# Reading a nanobody interface through its side chains

The target is a plasmid related protein from Burkholderiaceae, or possibly one domain of it: MPTLHYFHELSSDQRDEARTLAPSNAPEAQCYVVGSAGQIIRAVELKPLFPTGELAAGEVVRAQLASVGRSEIEFALRHATGDWSEMTPDEQARNLIAIEQGGAVLSRFSLRADHSVYVLTNAQRSSTTILAGVAQPADFE

The binder is a nanobody (VHH) with this starting sequence: QLQLVESGGGLVQAGGSMRLSCAASRNLDTYLVGWHRQAPGKQRELVAKILVGIIDYADSVKGRFTISRDNTKNTVYLQMNSLKVEDTAVYYCAALDLQTRKPYWGQGTQVTVSS

A model of the two together, with the target as the first chain:
Amino acid sequence: MPTLHYFHELSSDQRDEARTLAPSNAPEAQCYVVGSAGQIIRAVELKPLFPTGELAAGEVVRAQLASVGRSEIEFALRHATGDWSEMTPDEQARNLIAIEQGGAVLSRFSLRADHSVYVLTNAQRSSTTILAGVAQPADFE
Amino acid sequence: QLQLVESGGGLVQAGGSMRLSCAASRNLDTYLVGWHRQAPGKQRELVAKILVGIIDYADSVKGRFTISRDNTKNTVYLQMNSLKVEDTAVYYCAALDLQTRKPYWGQGTQVTVSS
Repeated sequence: MPTLHYFHELSSDQRDEARTLAPSNAPEAQCYVVGSAGQIIRAVELKPLFPTGELAAGEVVRAQLASVGRSEIEFALRHATGDWSEMTPDEQARNLIAIEQGGAVLSRFSLRADHSVYVLTNAQRSSTTILAGVAQPADFE
Repeated sequence: QLQLVESGGGLVQAGGSMRLSCAASRNLDTYLVGWHRQAPGKQRELVAKILVGIIDYADSVKGRFTISRDNTKNTVYLQMNSLKVEDTAVYYCAALDLQTRKPYWGQGTQVTVSS
């Protein structure tokens, strides 16, 4: 049974294959249909669940992503298409309500064991901001 | 500059309840807001934190304290139930700007739990 995957869910060999199938230098902006033998069948562009506006990320979070070979484009796509697999059911329900009623939509993703990345689309749907991770007490110092 | 003003502190008997408020001078959607406390002779500790709808608590207060926010009032609350003498501290509201990593602190409000 073929399955649909984000770029970050692919193995190293699958990512190399995905890069040859992406028409741009942003393979993270697409999903991939993977066959039962692990081969990539095709790339697929998913529609956003809500308007996301202008994408913004500060220098700090961009440096954090680069240090682990990850892209802000990956997180923007996952957020826009509702990858809430790392959020609690209550947090997912709040996002569904926000989409229906026009509130802010916030997604959380793991970057490392002790670091998260947050992606926030404002209530006006005019901007989407990638935000630095979980604060420790020292972060308030 | 973000300004934070705490209110709601005071004297309460053990087992009682109290609600703290942190009023902000602007929208808090891109800020990680935390309630911290500092008991006499101890280090300041994070008690609860909230970013939009993502919430976390220190183990010592789980099930007794609830953090929440009112988006229309730019206000974050800490509901403290089943209070213990060990909860006696100055409680501070703090907000971390997740875009710049700059922290902002309120002046604190005293909570005293008597036996």

Numbering runs sequentially along each chain, without an antibody scheme. The nanobody's CDR2 loop lies against the target's strand residues Leu106, Arg108 and Tyr118 and helix residues Glu91 and Arg94. CDR1 and CDR3 meet at target Leu131 and join framework residues around Phe140, in the target's C-terminal tail.

All complexes here are modeled, and the binding outcomes are predictions drawn from them, not measurements. Each variant is compared with the parent sequence, the best design up to that point.

## 1. What does Leu96→Lys do in CDR3?

It is predicted to weaken binding. Leu96 rests against target Asp139 and Phe140, while the lysine variant has no reliable bound arrangement. Losing nonpolar contact may matter, but that is an inference. Leucine stays.

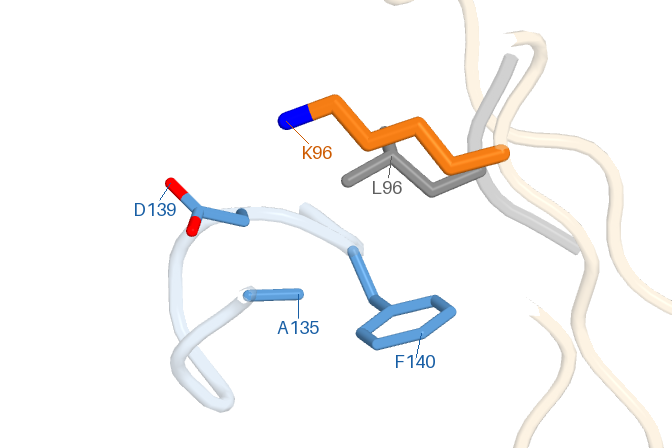
Leu96→Lys is overlaid on the parent's pose, with the old side chain gray, the new one orange, and target Ala135, Asp139 and Phe140 blue. In every panel, a dashed line is a polar contact in that particular model; only those that persist from model to model count as bonds in the text.

## 2. How does Gly34→Phe fare in CDR1?

The calculation strongly disfavors it. Gly34 only grazes target Phe140, and with phenylalanine the nanobody cannot be placed with confidence. Glycine has no side chain, so it may leave room that the target's ring needs. The swap is dropped.

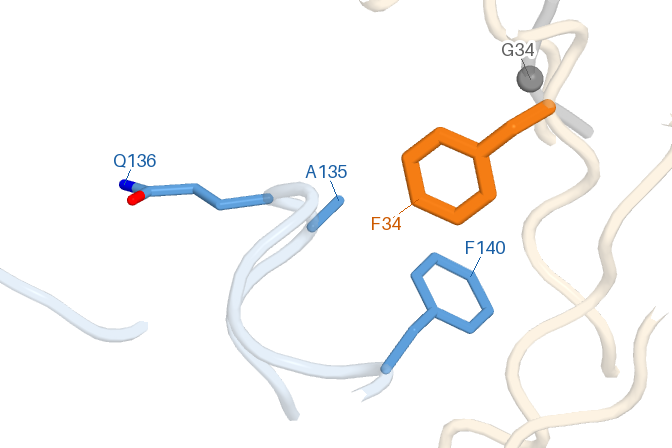
Gly34→Phe is shown with target Ala135, Gln136 and Phe140.

## 3. What about Lys49→Arg with Ala94→Phe?

The pair is computed to be highly unfavorable and is set aside. In the parent sequence, Lys49 of CDR2 brushes target Val134 and Ala94 of CDR3 sits against target Phe140. The variant's docking is uncertain. Crowding near Phe140 is plausible, though either swap could be responsible.

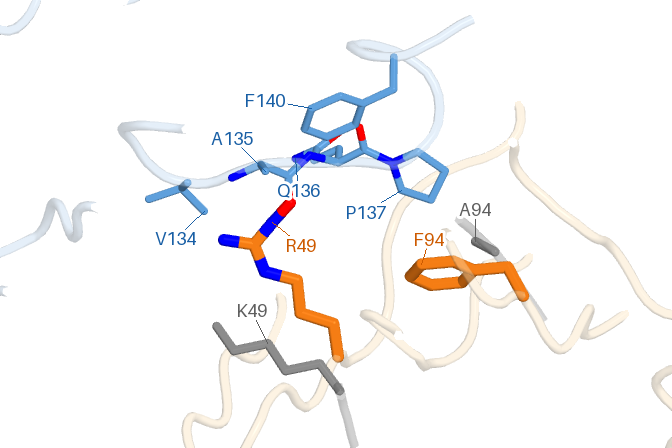
Lys49→Arg and Ala94→Phe appear near target Val134, Pro137 and Phe140.

## 4. What happens with Leu96→Arg and Pro103→Leu?

These CDR3 swaps are predicted to strengthen binding greatly. Where Leu96 leaned on target Asp139 and Phe140, arginine hydrogen-bonds to the target backbone at Ala138, Asp139 and Glu141. Its broad guanidinium group suits a loop that offers backbone oxygens. Leu103 keeps proline's contact with target Phe140 and also reaches Glu141.

Elsewhere, binder Lys49 now meets target Phe140, and binder Leu98 meets target Tyr118. The tail seems better held, although neither swap can take the credit alone. Both enter the parent sequence.

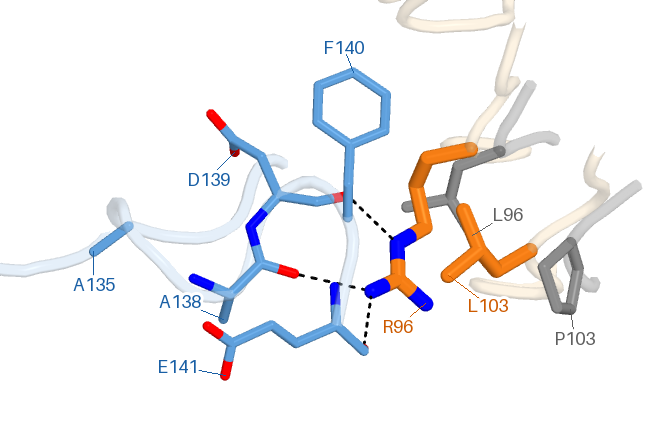
Leu96→Arg and Pro103→Leu are drawn with target Ala138, Asp139, Phe140 and Glu141.

## 5. How does Arg101→Thr affect CDR3?

It is favored by the calculation. Arg101 forms a salt bridge with target Asp139 in the starting design, but in the current parent it lies against target Val60. Threonine just skims target Val60 and Ala132, while binder Leu98 gains contact with Ala132. Removing a long, charged side chain from a nonpolar spot may help the loop settle. Thr101 is carried forward.

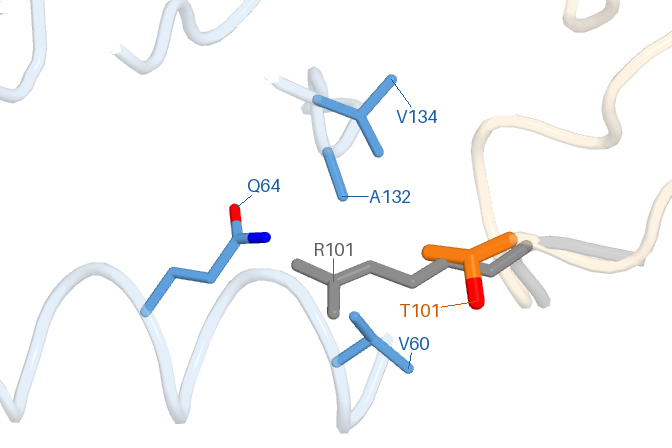
Arg101→Thr is shown with target Val60, Gln64, Ala132 and Val134.

## 6. What does Leu51→Met change in CDR2?

This swap is predicted to be harmful. Leucine touches both Leu106 and Tyr118 on the target's strands, whereas methionine retains only Leu106. Both are hydrophobic, but leucine's branched tip seems to fit this patch better, and it stays.

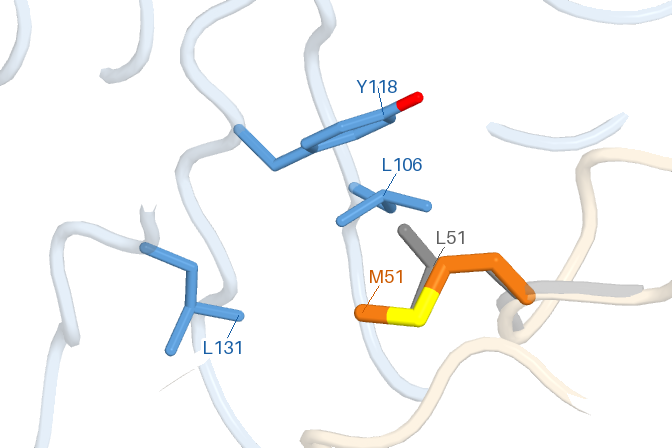
Leu51→Met appears beside target Leu106, Tyr118 and Leu131.

## 7. How do Leu51→Ile and Gly53→Ala fare together?

The calculation disfavors this CDR2 pair. Ile51 still meets target Leu106 and Tyr118. Ala53 preserves glycine's backbone hydrogen bond to target Arg94 and adds packing against it. These contacts do not explain the decline, and neither swap is kept.

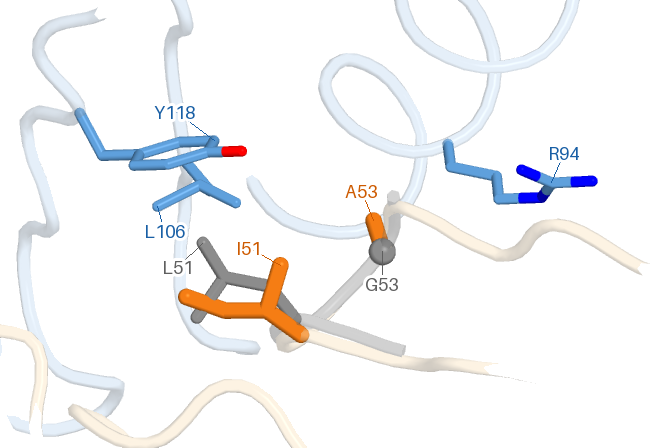
Leu51→Ile and Gly53→Ala are shown with target Arg94, Leu106 and Tyr118.

## 8. What comes of Thr100→Arg in CDR3?

Binding is predicted to weaken. Threonine makes only glancing contact with target Val60, and arginine finds no lasting partner. It may add charge and flexibility for nothing in return, so the parent sequence stands.

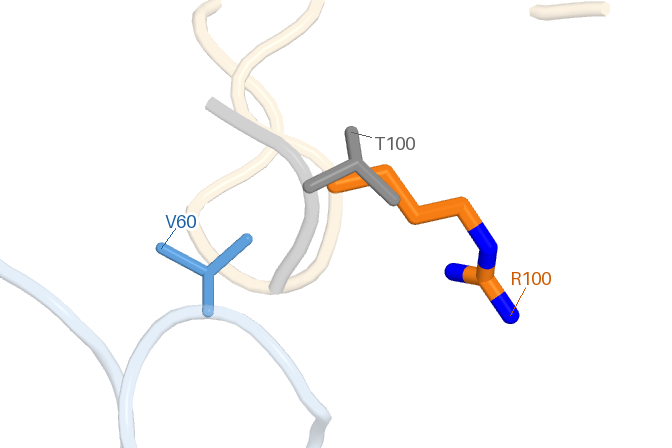
Thr100→Arg is drawn with target Val60.

## 9. What is the effect of Gly53→Phe in CDR2?

It is computed to be favorable. Glycine's backbone hydrogen bond to target Arg94 gives way to packing against target Glu91, Arg94 and Leu106. Charged side chains have hydrocarbon stems on which a ring can rest, and covering that surface probably outweighs the lost bond. Phe53 joins the parent sequence.

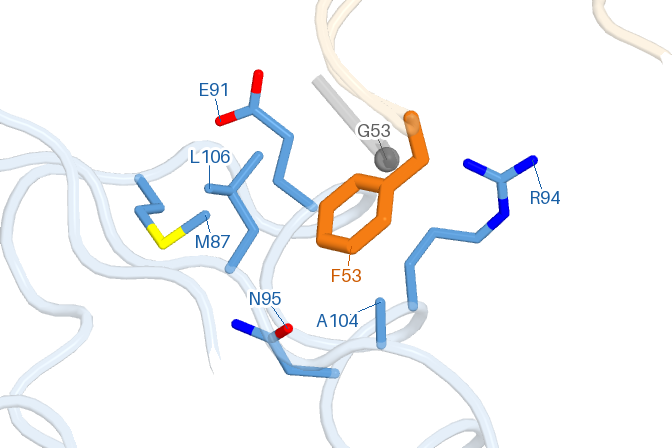
Gly53→Phe appears among target residues including Glu91, Arg94 and Leu106.

## 10. What follows from Lys49→Leu with Val52→Met?

This CDR2 pair is predicted to be very harmful and is discarded. In the parent, Lys49 forms a salt bridge with target Asp139 and lies against Phe140. Leucine trades both for contact with target Pro137. Met52, like valine, touches target Leu106.

Binder Leu32 also loses target Asp139, and binder Arg96 loses its bonds to target Ala138 and Glu141. A looser hold on the tail is the likely cause, although the swaps are not tested separately.

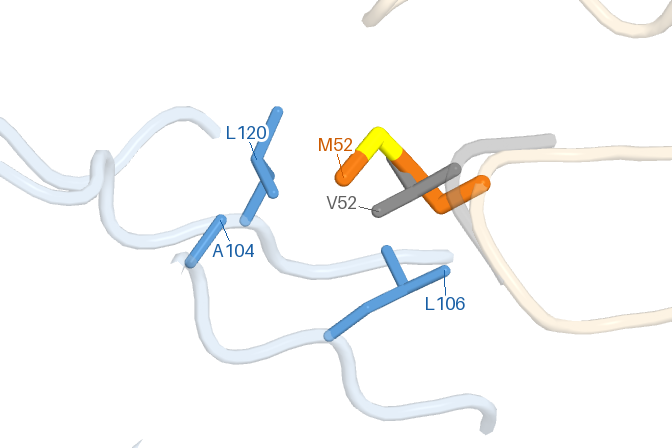
Val52→Met is shown with target Ala104, Leu106 and Leu120.

## 11. How about Ile54→Tyr with Arg96→Lys?

The calculation is strongly against the combination. In CDR2, tyrosine keeps isoleucine's contacts with target Glu91, Leu106, Arg108 and Tyr118 and adds Met87. In CDR3, lysine bonds only to the backbone of target Asp139, giving up arginine's bonds to Ala138 and Glu141 and its contact with Val134.

Binder Thr101 gains target Val60, while binder Leu98 loses target Tyr118. The thinner hydrogen-bond network is a reasonable suspect, but tyrosine may contribute. Neither swap survives.

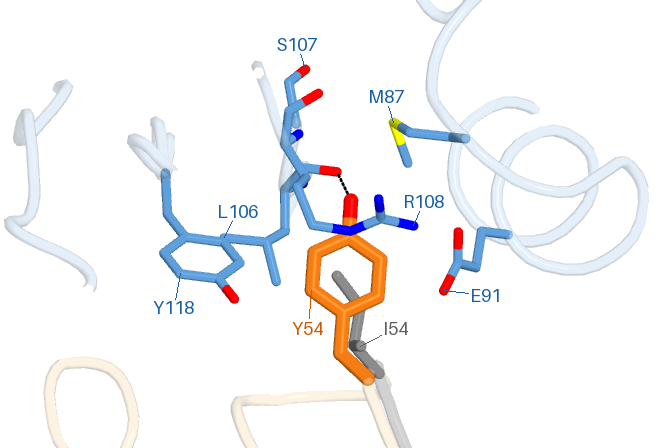
Ile54→Tyr is drawn with target Met87, Glu91, Leu106, Arg108 and Tyr118.

## 12. What does Thr30→Trp do in CDR1?

It is predicted to weaken binding sharply. Both side chains lie against target Leu131, so the contacts leave the result unexplained. Tryptophan may be too bulky here. Threonine remains.

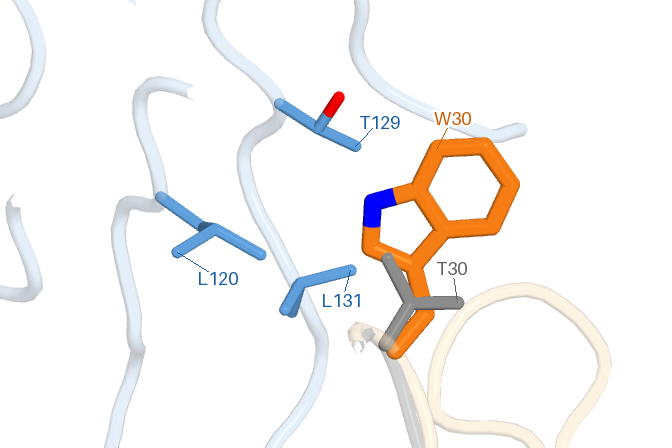
Thr30→Trp appears with target Leu120, Thr129 and Leu131.

## 13. How does Ile54→Met fare in CDR2?

The swap is predicted to be harmless, with no clear benefit. Methionine retains target Glu91, Leu106, Arg108 and Tyr118 and also reaches Met87 and Ser107. Its greater flexibility may offset the wider contact. The parent keeps isoleucine.

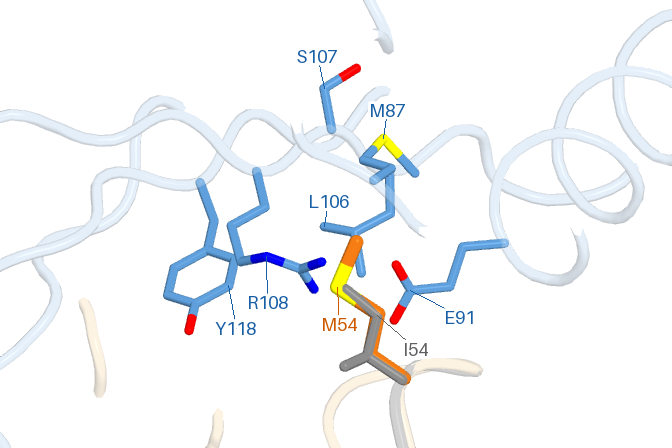
Ile54→Met is shown with target Met87, Glu91, Leu106, Ser107, Arg108 and Tyr118.

## 14. What happens with Leu51→Glu?

It is computed to be highly unfavorable. Glutamate abandons target Leu106 and Tyr118 and finds no stable alternative. Its CDR2 neighbors suffer too: Phe53 loses target Glu91, and Ile54 loses target Glu91 and Leu106. A carboxylate is costly to bury on a nonpolar patch, which may unsettle the loop. Leu51 stays.

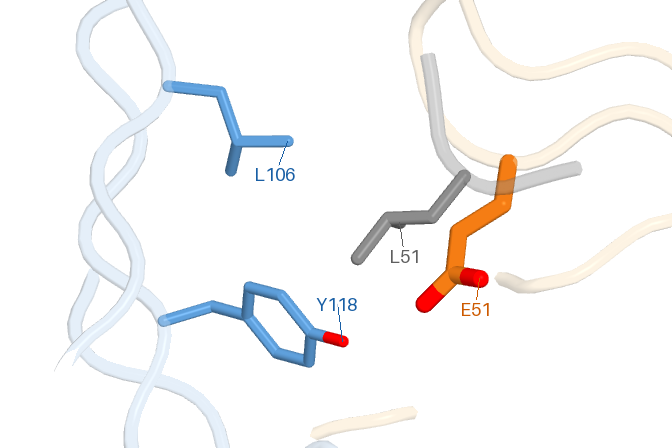
Leu51→Glu is drawn beside target Leu106 and Tyr118.

## 15. What about Thr30→Val with Val52→Ala?

The pair is heavily disfavored by the calculation and is not adopted. Val30 in CDR1 still touches target Leu131, and Ala52 in CDR2 still touches target Leu106. Binder Phe53 gains target Asn95, but binder Leu98 loses target Tyr118. The missing hydroxyl, the smaller side chain at position 52, or both could be at fault.

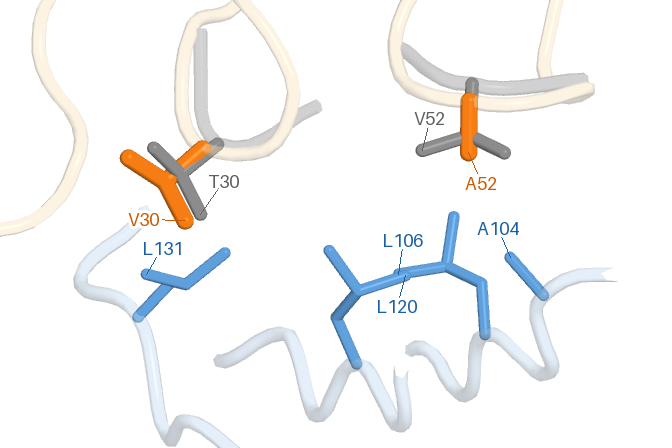
Thr30→Val and Val52→Ala appear with target Ala104, Leu106, Leu120 and Leu131.

## What this target wants from a binder

The best design carries Gly53→Phe, Leu96→Arg, Arg101→Thr and Pro103→Leu. Its interface is modeled with confidence, and it is predicted to bind far more strongly than the start: QLQLVESGGGLVQAGGSMRLSCAASRNLDTYLVGWHRQAPGKQRELVAKILVFIIDYADSVKGRFTISRDNTKNTVYLQMNSLKVEDTAVYYCAARDLQTTKLYWGQGTQVTVSS

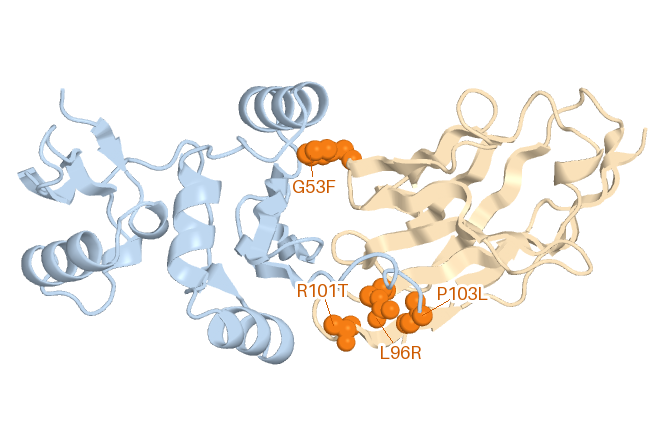
The final complex shows the target in pale blue and the binder in pale orange, with side chains that differ from the start as orange spheres.

At the target's tail, the predictions favor packing around Phe140, supplied by binder Leu32, His36, Leu46, Ala94 and Leu103. They also favor designs with well-placed positive groups: Lys49 for a salt bridge to target Asp139, and Arg96 for hydrogen bonds to the tail's backbone.

On the target's strands and adjoining helix, they favor a hydrophobic CDR2, with Leu51, Val52, an aromatic Phe53 and either isoleucine or methionine at 54. Binder Thr30, Leu98 and Gln99 cover target Leu131, and Leu98 pairs its backbone with that of target Ala132.

The calculations argue against large rings at binder positions 30 and 34, and possibly 94. They also disfavor methionine and especially glutamate at 51, lysine at 96, and arginine in place of threonine at 100 or 101.